# Swapping side chains on a minibinder for a Clostridiaceae GTP pyrophosphokinase

The binder covered a largely helical surface near the N-terminus of a GTP pyrophosphokinase from Clostridiaceae. Nonpolar side chains lined much of this patch, with charged residues around its edges.

Target sequence: MSLPLFERALALTSVKHAGQKDKGDDHYVMHVIRVMMGVETHEEKIVALLHDLLEDTDMTGEELIELGFKEKTVRQVELLSRKEGEVYMDYIERLAEDHTAIRVKLSDLRDNLRRTRIKEKLSDDDLERLKKYHRAEEYLLEVLHGENRKNEKNMEE

Starting binder, 66 residues: FNLDLSDDDTDDEFIEKFTKAVAELVKQYGGDVNAVIDALLNGPYRSDFKTFIDHLARRQRRRRRQ

The predicted pose of the binder on its target:
Amino acid sequence: MSLPLFERALALTSVKHAGQKDKGDDHYVMHVIRVMMGVETHEEKIVALLHDLLEDTDMTGEELIELGFKEKTVRQVELLSRKEGEVYMDYIERLAEDHTAIRVKLSDLRDNLRRTRIKEKLSDDDLERLKKYHRAEEYLLEVLHGENRKNEKNMEE
Amino acid sequence: FNLDLSDDDTDDEFIEKFTKAVAELVKQYGGDVNAVIDALLNGPYRSDFKTFIDHLARRQRRRRRQ
């Protein structure tokens, strides 16, 4: 392979998010890259780089396949993409089926929590978002710990 | 497309330098995303892009040691 999938993911996300801004007038791609820096494995970093493309750009899962990303990777990005009208905790519970999706979402939640907490003035909407993010983080950490216990039990048996 | 990367940059400063440079390339290429991706991966900005990747990897190793 003349160019690793990580470099391709980074190039793609940087170009597709170019010009997008968050609520704080910062470049949106900065959030995406910080999320990637908050995960550990090569696979997790690729998913993190791609995780908002389907939700926030005109990219499709089929286009990601055409660019050479694995079907597993694209499925994980699709799990991380909230469906129209989906209740937030239903979305969180849905993505929790996949170990990599959990770790990427935890990094995403941690970055969102950091950015909300440092605002000079928190609105009522900001406080509700903080509660929502903490609830989701707590749920995902519990699922992750339960999966670790299950895996350890299986190896002993 | 000139990345003035420094080991003294914060993570946000490091990332911001890169994202501003990419945004400028998108403007320069008239919004042609595929052309910009190709320029970063295979074209005139490949060396600069790999330099950014090398700095990113070094910063991640530092974080693990801390």

The binder's first helix lay across target Ser14, His27, Met30 and Ile33, its second over Ala11 and Val15, and its third along Glu7, Leu10 and Met37.

All structures and effects here came from computer predictions of the complex, not from measurements. Each candidate carried swaps in the binder and was compared with the parent, the best design up to that point.

## Glutamate 16 to glutamine, valine 22 to alanine, phenylalanine 49 to tyrosine

Predicted affinity decreased sharply, and the candidate had no reliable placement on the target. In the parent's first helix, Glu16 touched target Met30 and Val22 sat against Ser14 and Val15. Phe49, in the third, covered target Glu7, Leu10 and Ala11. Alanine may have left a gap, but the three effects could not be separated.

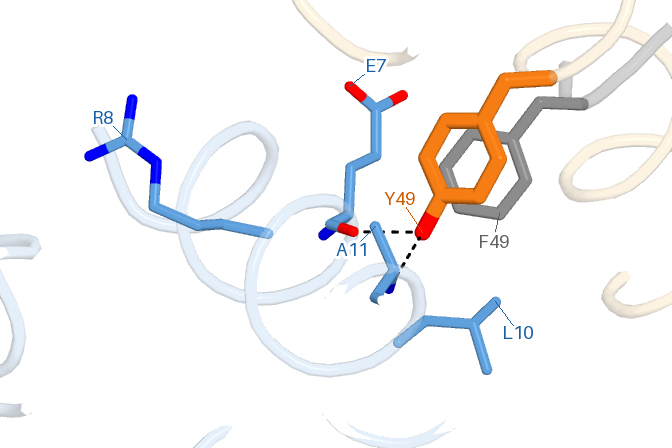
Phenylalanine 49 to tyrosine near target Glu7, Arg8, Leu10 and Ala11, with the old side chain gray, the new one orange and target residues blue. The close-ups each come from a single predicted structure, whose polar contacts are dashed; only those that persist from model to model count as bonds in the text.

## Threonine 19 to tyrosine, phenylalanine 49 to tyrosine

This candidate ranked lower. In the first helix, Tyr19 kept threonine's contacts with target His27 and Val29, adding hydrogen bonds to His27 and the Gly19 backbone. Tyr49 also kept its predecessor's neighbors and bonded to the backbone of target Glu7 and Ala11. The contacts did not explain the decline, though burying hydroxyl groups can cost more than their hydrogen bonds repay.

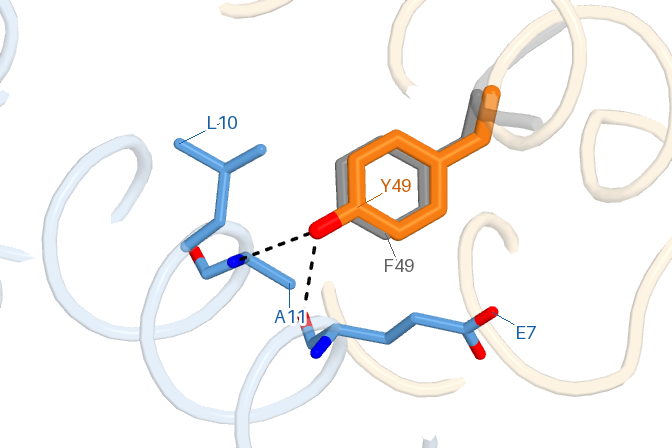
Phenylalanine 49 to tyrosine beside target Glu7, Leu10 and Ala11.

## Isoleucine 37 to lysine, phenylalanine 49 to glutamine, leucine 56 to tryptophan

The combination was predicted to be strongly deleterious and gave no trustworthy pose. Second-helix Ile37 had rested on target Ala11, Leu12 and Val15, and third-helix Leu56 on Phe6, Met36 and Met37. Placing a charge and an amide on nonpolar surface while enlarging position 56 offered several plausible causes.

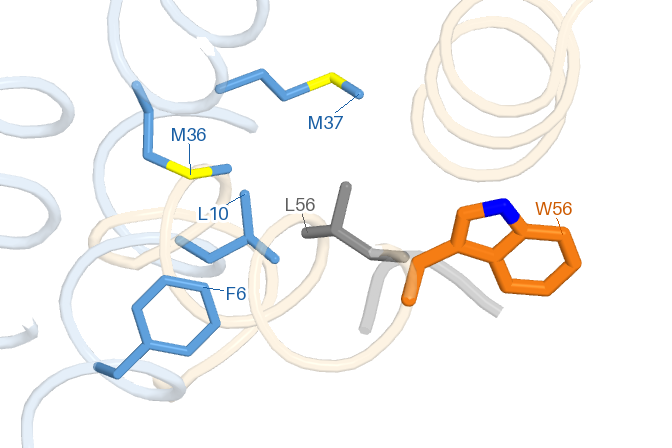
Leucine 56 to tryptophan, overlaid on the parent's pose, near target Phe6, Leu10, Met36 and Met37.

## Valine 22 to tyrosine, lysine 50 to glutamate, isoleucine 53 to arginine

Predicted affinity was far lower, with the binding mode uncertain. In the parent's third helix, Lys50 formed a salt bridge with target Glu7, and Ile53 lay against Glu7 and Leu10. Glutamate would face a like charge, arginine would bring charge to a leucine contact, and tyrosine might crowd the spot beside target Ser14 and Val15.

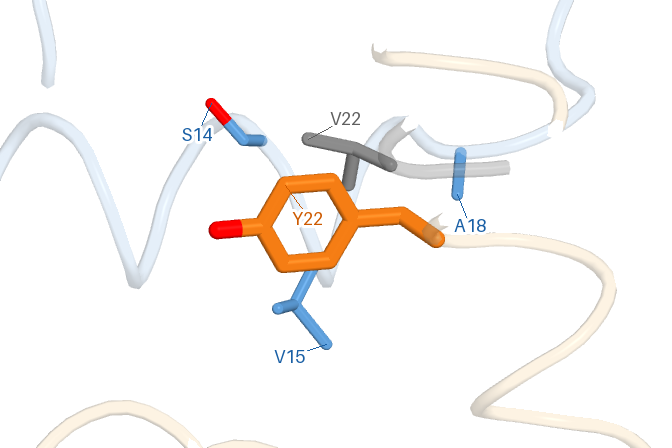
Valine 22 to tyrosine near target Ser14, Val15 and Ala18.

## Isoleucine 15 to leucine, valine 33 to glycine, leucine 41 to phenylalanine

The candidate ranked far lower and could not be docked with confidence. First-helix Ile15 had touched target Met30 and Ile33. In the second helix, Val33 had met target Val15 and Lys16, while Leu41 had nestled among Leu3, Glu7, Arg8 and Ala11. Altered side-chain shapes or a helix loosened by glycine could have been responsible.

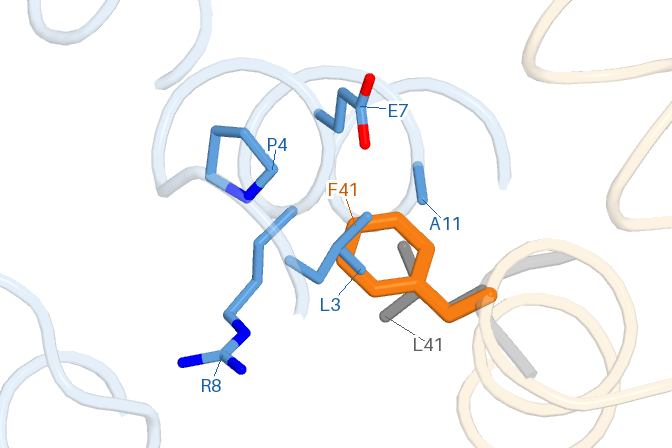
Leucine 41 to phenylalanine, overlaid on the parent's pose, near target Leu3, Pro4, Glu7, Arg8 and Ala11.

## Aspartate 12 to leucine, glutamine 60 to threonine, arginine 63 to serine

A large decrease in predicted affinity followed, again without a dependable pose. Leucine could not reproduce the salt bridge from first-helix Asp12 to target Arg34. In the third helix, serine was probably too short to replace Arg63's hydrogen bond to the target Met37 backbone, while Gln60 had only grazed the surface. Losing polar anchors was a plausible explanation.

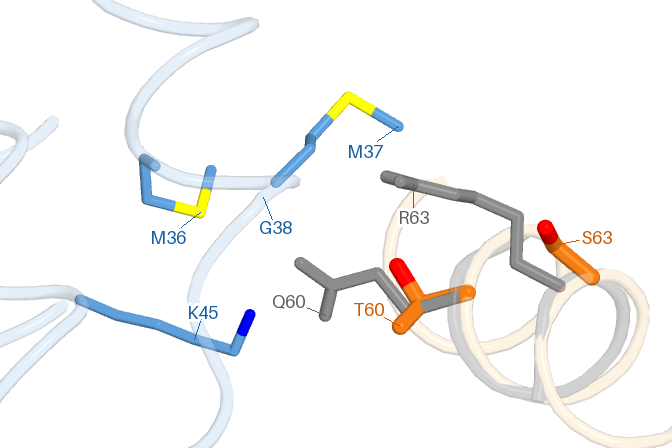
Glutamine 60 to threonine and arginine 63 to serine, overlaid on the parent's pose, near target Met36, Met37, Gly38 and Lys45.

## Glutamate 16 to lysine, alanine 23 to valine

Predicted affinity increased greatly, and this candidate became the parent. Both swaps lay in the first helix. Val23 made firm contact with target Ala18, which alanine had scarcely reached, and binder Leu40 settled onto target Ala11. Lys16 kept the contact with target Met30 while reversing the charge near Asp26. Better filling and better electrostatics may both have contributed.

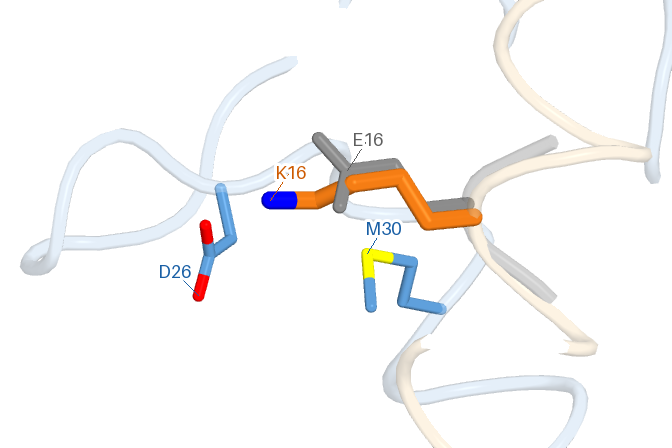
Glutamate 16 to lysine near target Asp26 and Met30.

## Threonine 19 to alanine, valine 33 to lysine, leucine 56 to isoleucine

These swaps were predicted to be beneficial and were carried forward. Yet each new residue touched less of the target: Ala19 kept His27 but lost Val29, Lys33 kept Val15 but lost Lys16, and Ile56 retained only Met36.

Elsewhere, binder Phe52 gained contact with target Ile33 and Leu41 with Leu3, while binder Asp11 and Arg63 stopped packing against Met37. The helices may have seated more comfortably, perhaps helped by alanine's helical preference, but no swap was tested alone.

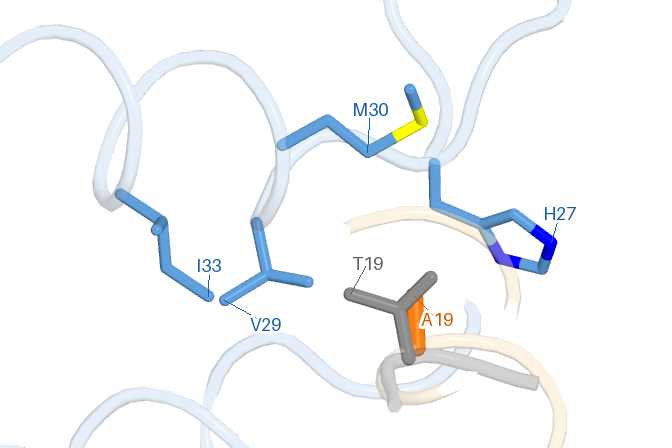
Threonine 19 to alanine near target His27, Val29, Met30 and Ile33.

## Phenylalanine 49 to leucine, glutamine 60 to glutamate

Predicted affinity was essentially unchanged, so the parent stayed. The smaller Leu49 held target Leu10 but let go of Glu7 and Ala11, and some packing elsewhere disappeared. Gln60, which in this parent hydrogen-bonded to target Lys45 and the Met37 backbone, gave way to a glutamate that formed a salt bridge with Lys45. The changes may have offset one another, or each mattered little.

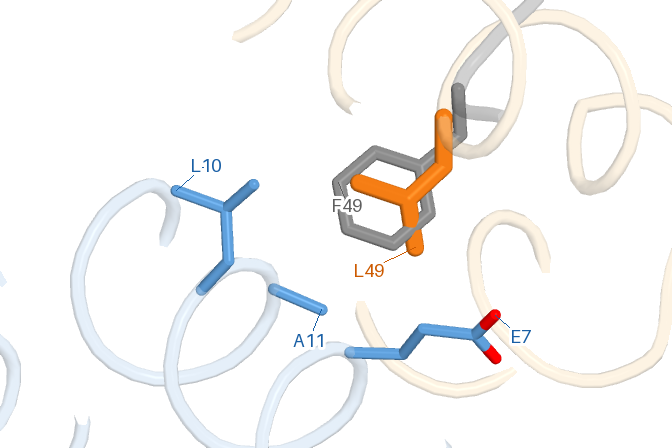
Phenylalanine 49 to leucine beside target Glu7, Leu10 and Ala11.

## Lysine 16 to phenylalanine, alanine 19 to asparagine, phenylalanine 49 to asparagine

Here predicted affinity was much lower, and no convincing pose emerged. Phenylalanine could not form the salt bridge that the parent's Lys16 now made with target Asp26. The asparagines put polar amides where nonpolar side chains had met target His27 and Leu10, and asparagine also tends to weaken helices.

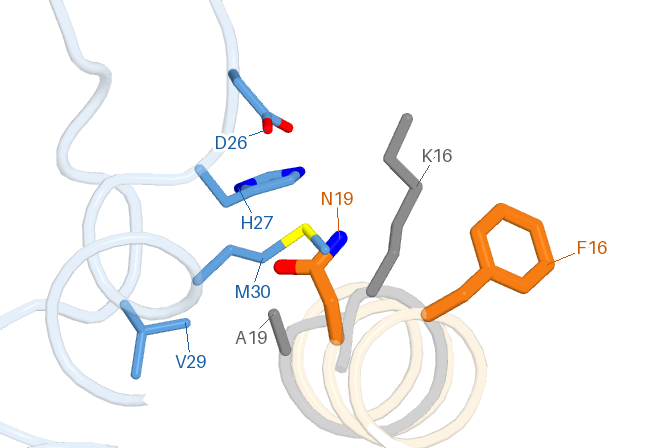
Alanine 19 to asparagine and lysine 16 to phenylalanine near target Asp26, His27, Val29 and Met30.

## Valine 22 to leucine, phenylalanine 49 to arginine, glutamine 60 to methionine

This set ranked far below the parent. Leu22 touched target Ser14 but no longer Val15, and Arg49 found no stable partner. Met60 traded hydrogen bonds for packing against target Ile33 and Met36. Binder Lys33 gained backbone hydrogen bonds to the target, but the Lys16 bridge to target Asp26 and the Val23 contact with Ala18 vanished, suggesting that the binder had shifted.

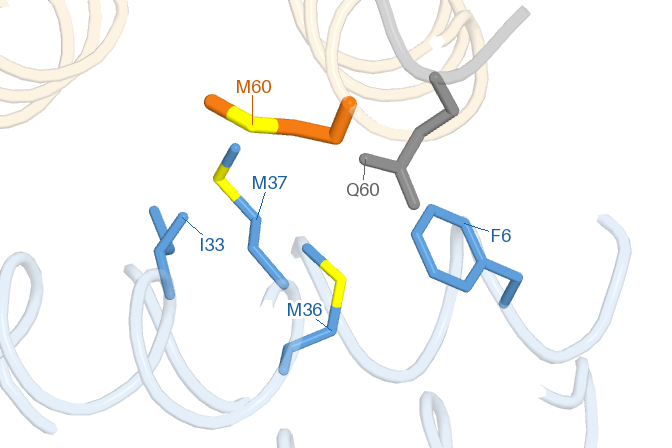
Glutamine 60 to methionine, with the parent overlaid on the new pose, near target Phe6, Ile33, Met36 and Met37.

## Phenylalanine 18 to tyrosine, lysine 33 to proline

The pair was predicted to be neutral and was not kept. First-helix Tyr18 preserved the packing against target Ser14 and Ile33 and added a hydrogen bond to Ser14. Pro33 only brushed target Val15, while binder Arg46 gained a salt bridge with Glu7. Position 33 may have tolerated proline because it lay near the start of its helix.

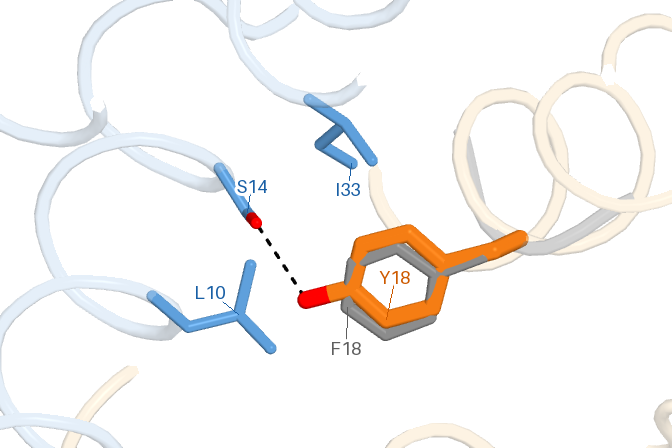
Phenylalanine 18 to tyrosine near target Leu10, Ser14 and Ile33.

## Lysine 20 to tyrosine, lysine 33 to asparagine

The ranking hardly moved, leaving the parent in place. First-helix Lys20 had leaned on target His27, which tyrosine scarcely touched, and Asn33 maintained the contact with target Val15. Neither lysine's charge appeared essential.

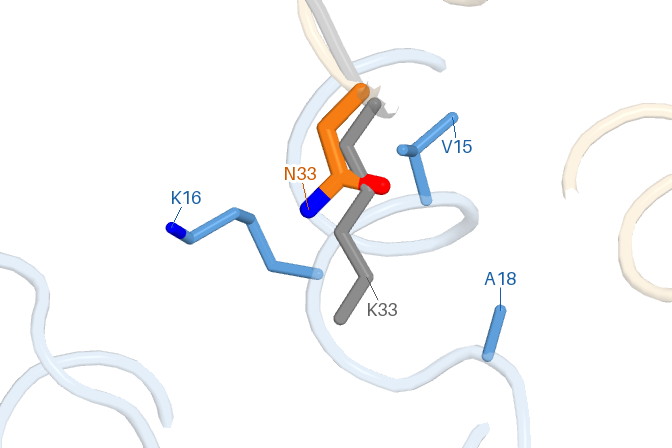
Lysine 33 to asparagine near target Val15, Lys16 and Ala18.

## Phenylalanine 18 to tyrosine, phenylalanine 49 to leucine

Predicted affinity held about level, and neither swap was adopted. Tyr18 again hydrogen-bonded to target Ser14, and Leu49 again touched only Leu10. Binder Ile37 lost target Ala11, and Leu41 lost Leu3. Each swap had now appeared in two neutral combinations, suggesting tolerance without any clear advantage.

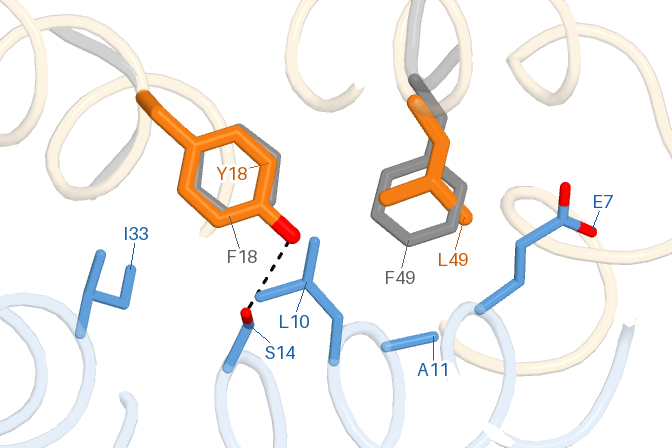
Phenylalanine 18 to tyrosine and phenylalanine 49 to leucine near target Glu7, Leu10, Ala11, Ser14 and Ile33.

## Aspartate 11 to alanine, leucine 41 to proline, isoleucine 56 to leucine

Together these were predicted to be highly deleterious, leaving the pose in doubt. First-helix Asp11 had only skimmed target Met37, and leucine at 56, beside target Met36, had been present in earlier parents. Proline was therefore the likeliest cause, since it would remove Leu41's broad contact around target Leu3 and Arg8 and could distort the second helix.

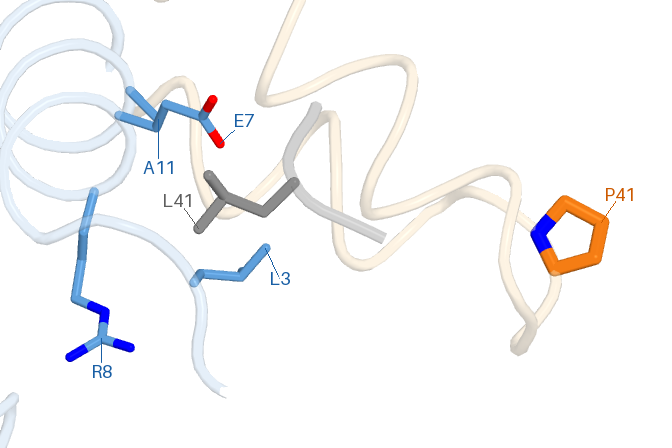
Leucine 41 to proline, overlaid on the parent's pose, near target Leu3, Glu7, Arg8 and Ala11.

## Phenylalanine 49 to methionine, isoleucine 53 to leucine

Predicted affinity decreased. Met49 retained target Leu10 and Ala11 but lost Glu7, and Leu53 kept isoleucine's neighbors, Phe6, Glu7 and Leu10. Binder Phe18 even gained contact with Leu10. Since leucine at 49 had also lost Glu7 without a net penalty, the contacts offered no clear explanation. Methionine's flexibility or leucine's different branching may have mattered.

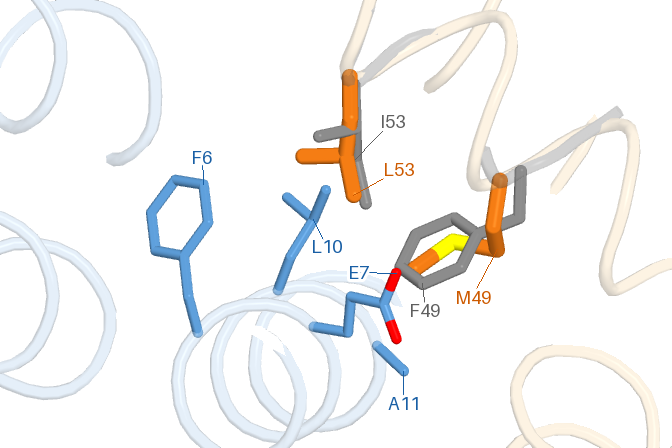
Isoleucine 53 to leucine and phenylalanine 49 to methionine near target Phe6, Glu7, Leu10 and Ala11.

## Valine 22 to tyrosine, asparagine 42 to tryptophan

This candidate ranked much lower. Tyr22 still met target Ser14 and Val15. Second-helix Asn42 had been at the fringe of target Leu3, and tryptophan made no lasting contact. Binder Lys50 also lost its salt bridge with target Glu7. The large ring at 22 may have pushed the binder out of position, although tryptophan's part was not isolated.

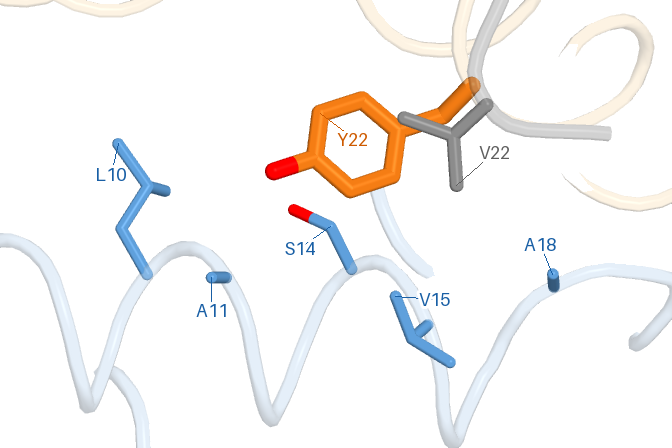
Valine 22 to tyrosine near target Leu10, Ala11, Ser14, Val15 and Ala18.

## The best design and what the predictions favored

The best design carried five swaps: glutamate 16 to lysine, threonine 19 to alanine, alanine 23 to valine, valine 33 to lysine and leucine 56 to isoleucine. It ranked far higher than the start, with a confidently predicted interface.

Final sequence: FNLDLSDDDTDDEFIKKFAKAVVELVKQYGGDKNAVIDALLNGPYRSDFKTFIDHIARRQRRRRRQ

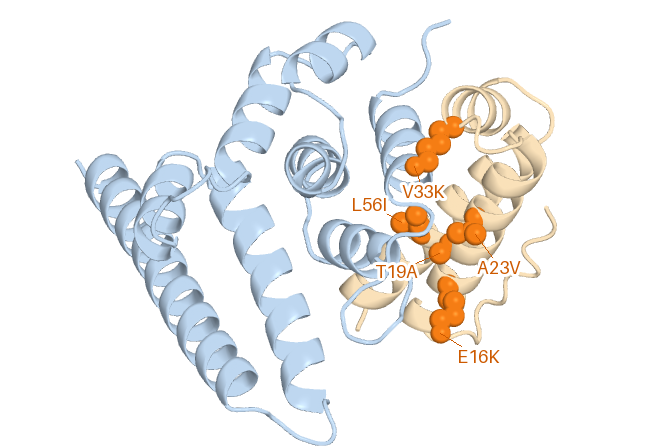
The final complex, with the target pale blue, the binder pale orange and side chains that differ from the start as orange spheres.

The predictions favored a closely fitted nonpolar center: binder Ile15 on target Met30 and Ile33, Val22 and Ile37 on Val15, Leu41 beside Leu3 and Ala11, and Phe49 and Ile53 on Leu10. Valine at 23 and alanine at 19 arrived in winning combinations. Position 18 accepted phenylalanine or tyrosine, 49 accepted leucine, and 33 was comparatively permissive.

Around the rim, the favored design matched the target's charges, pairing binder Asp12 with Arg34, Lys16 with Asp26, Lys50 with Glu7 and Arg64 with Glu40. Binder Gln60 supplied hydrogen bonds to target Lys45 and the Met37 backbone.

Although swaps were always tested in groups, the predictions argued against resizing Val22, replacing Leu41 with phenylalanine or proline, putting polar or charged side chains at 37, 49 or 53, and removing the rim's charge pairs. Extra hydrogen bonds alone were no guarantee of higher predicted affinity.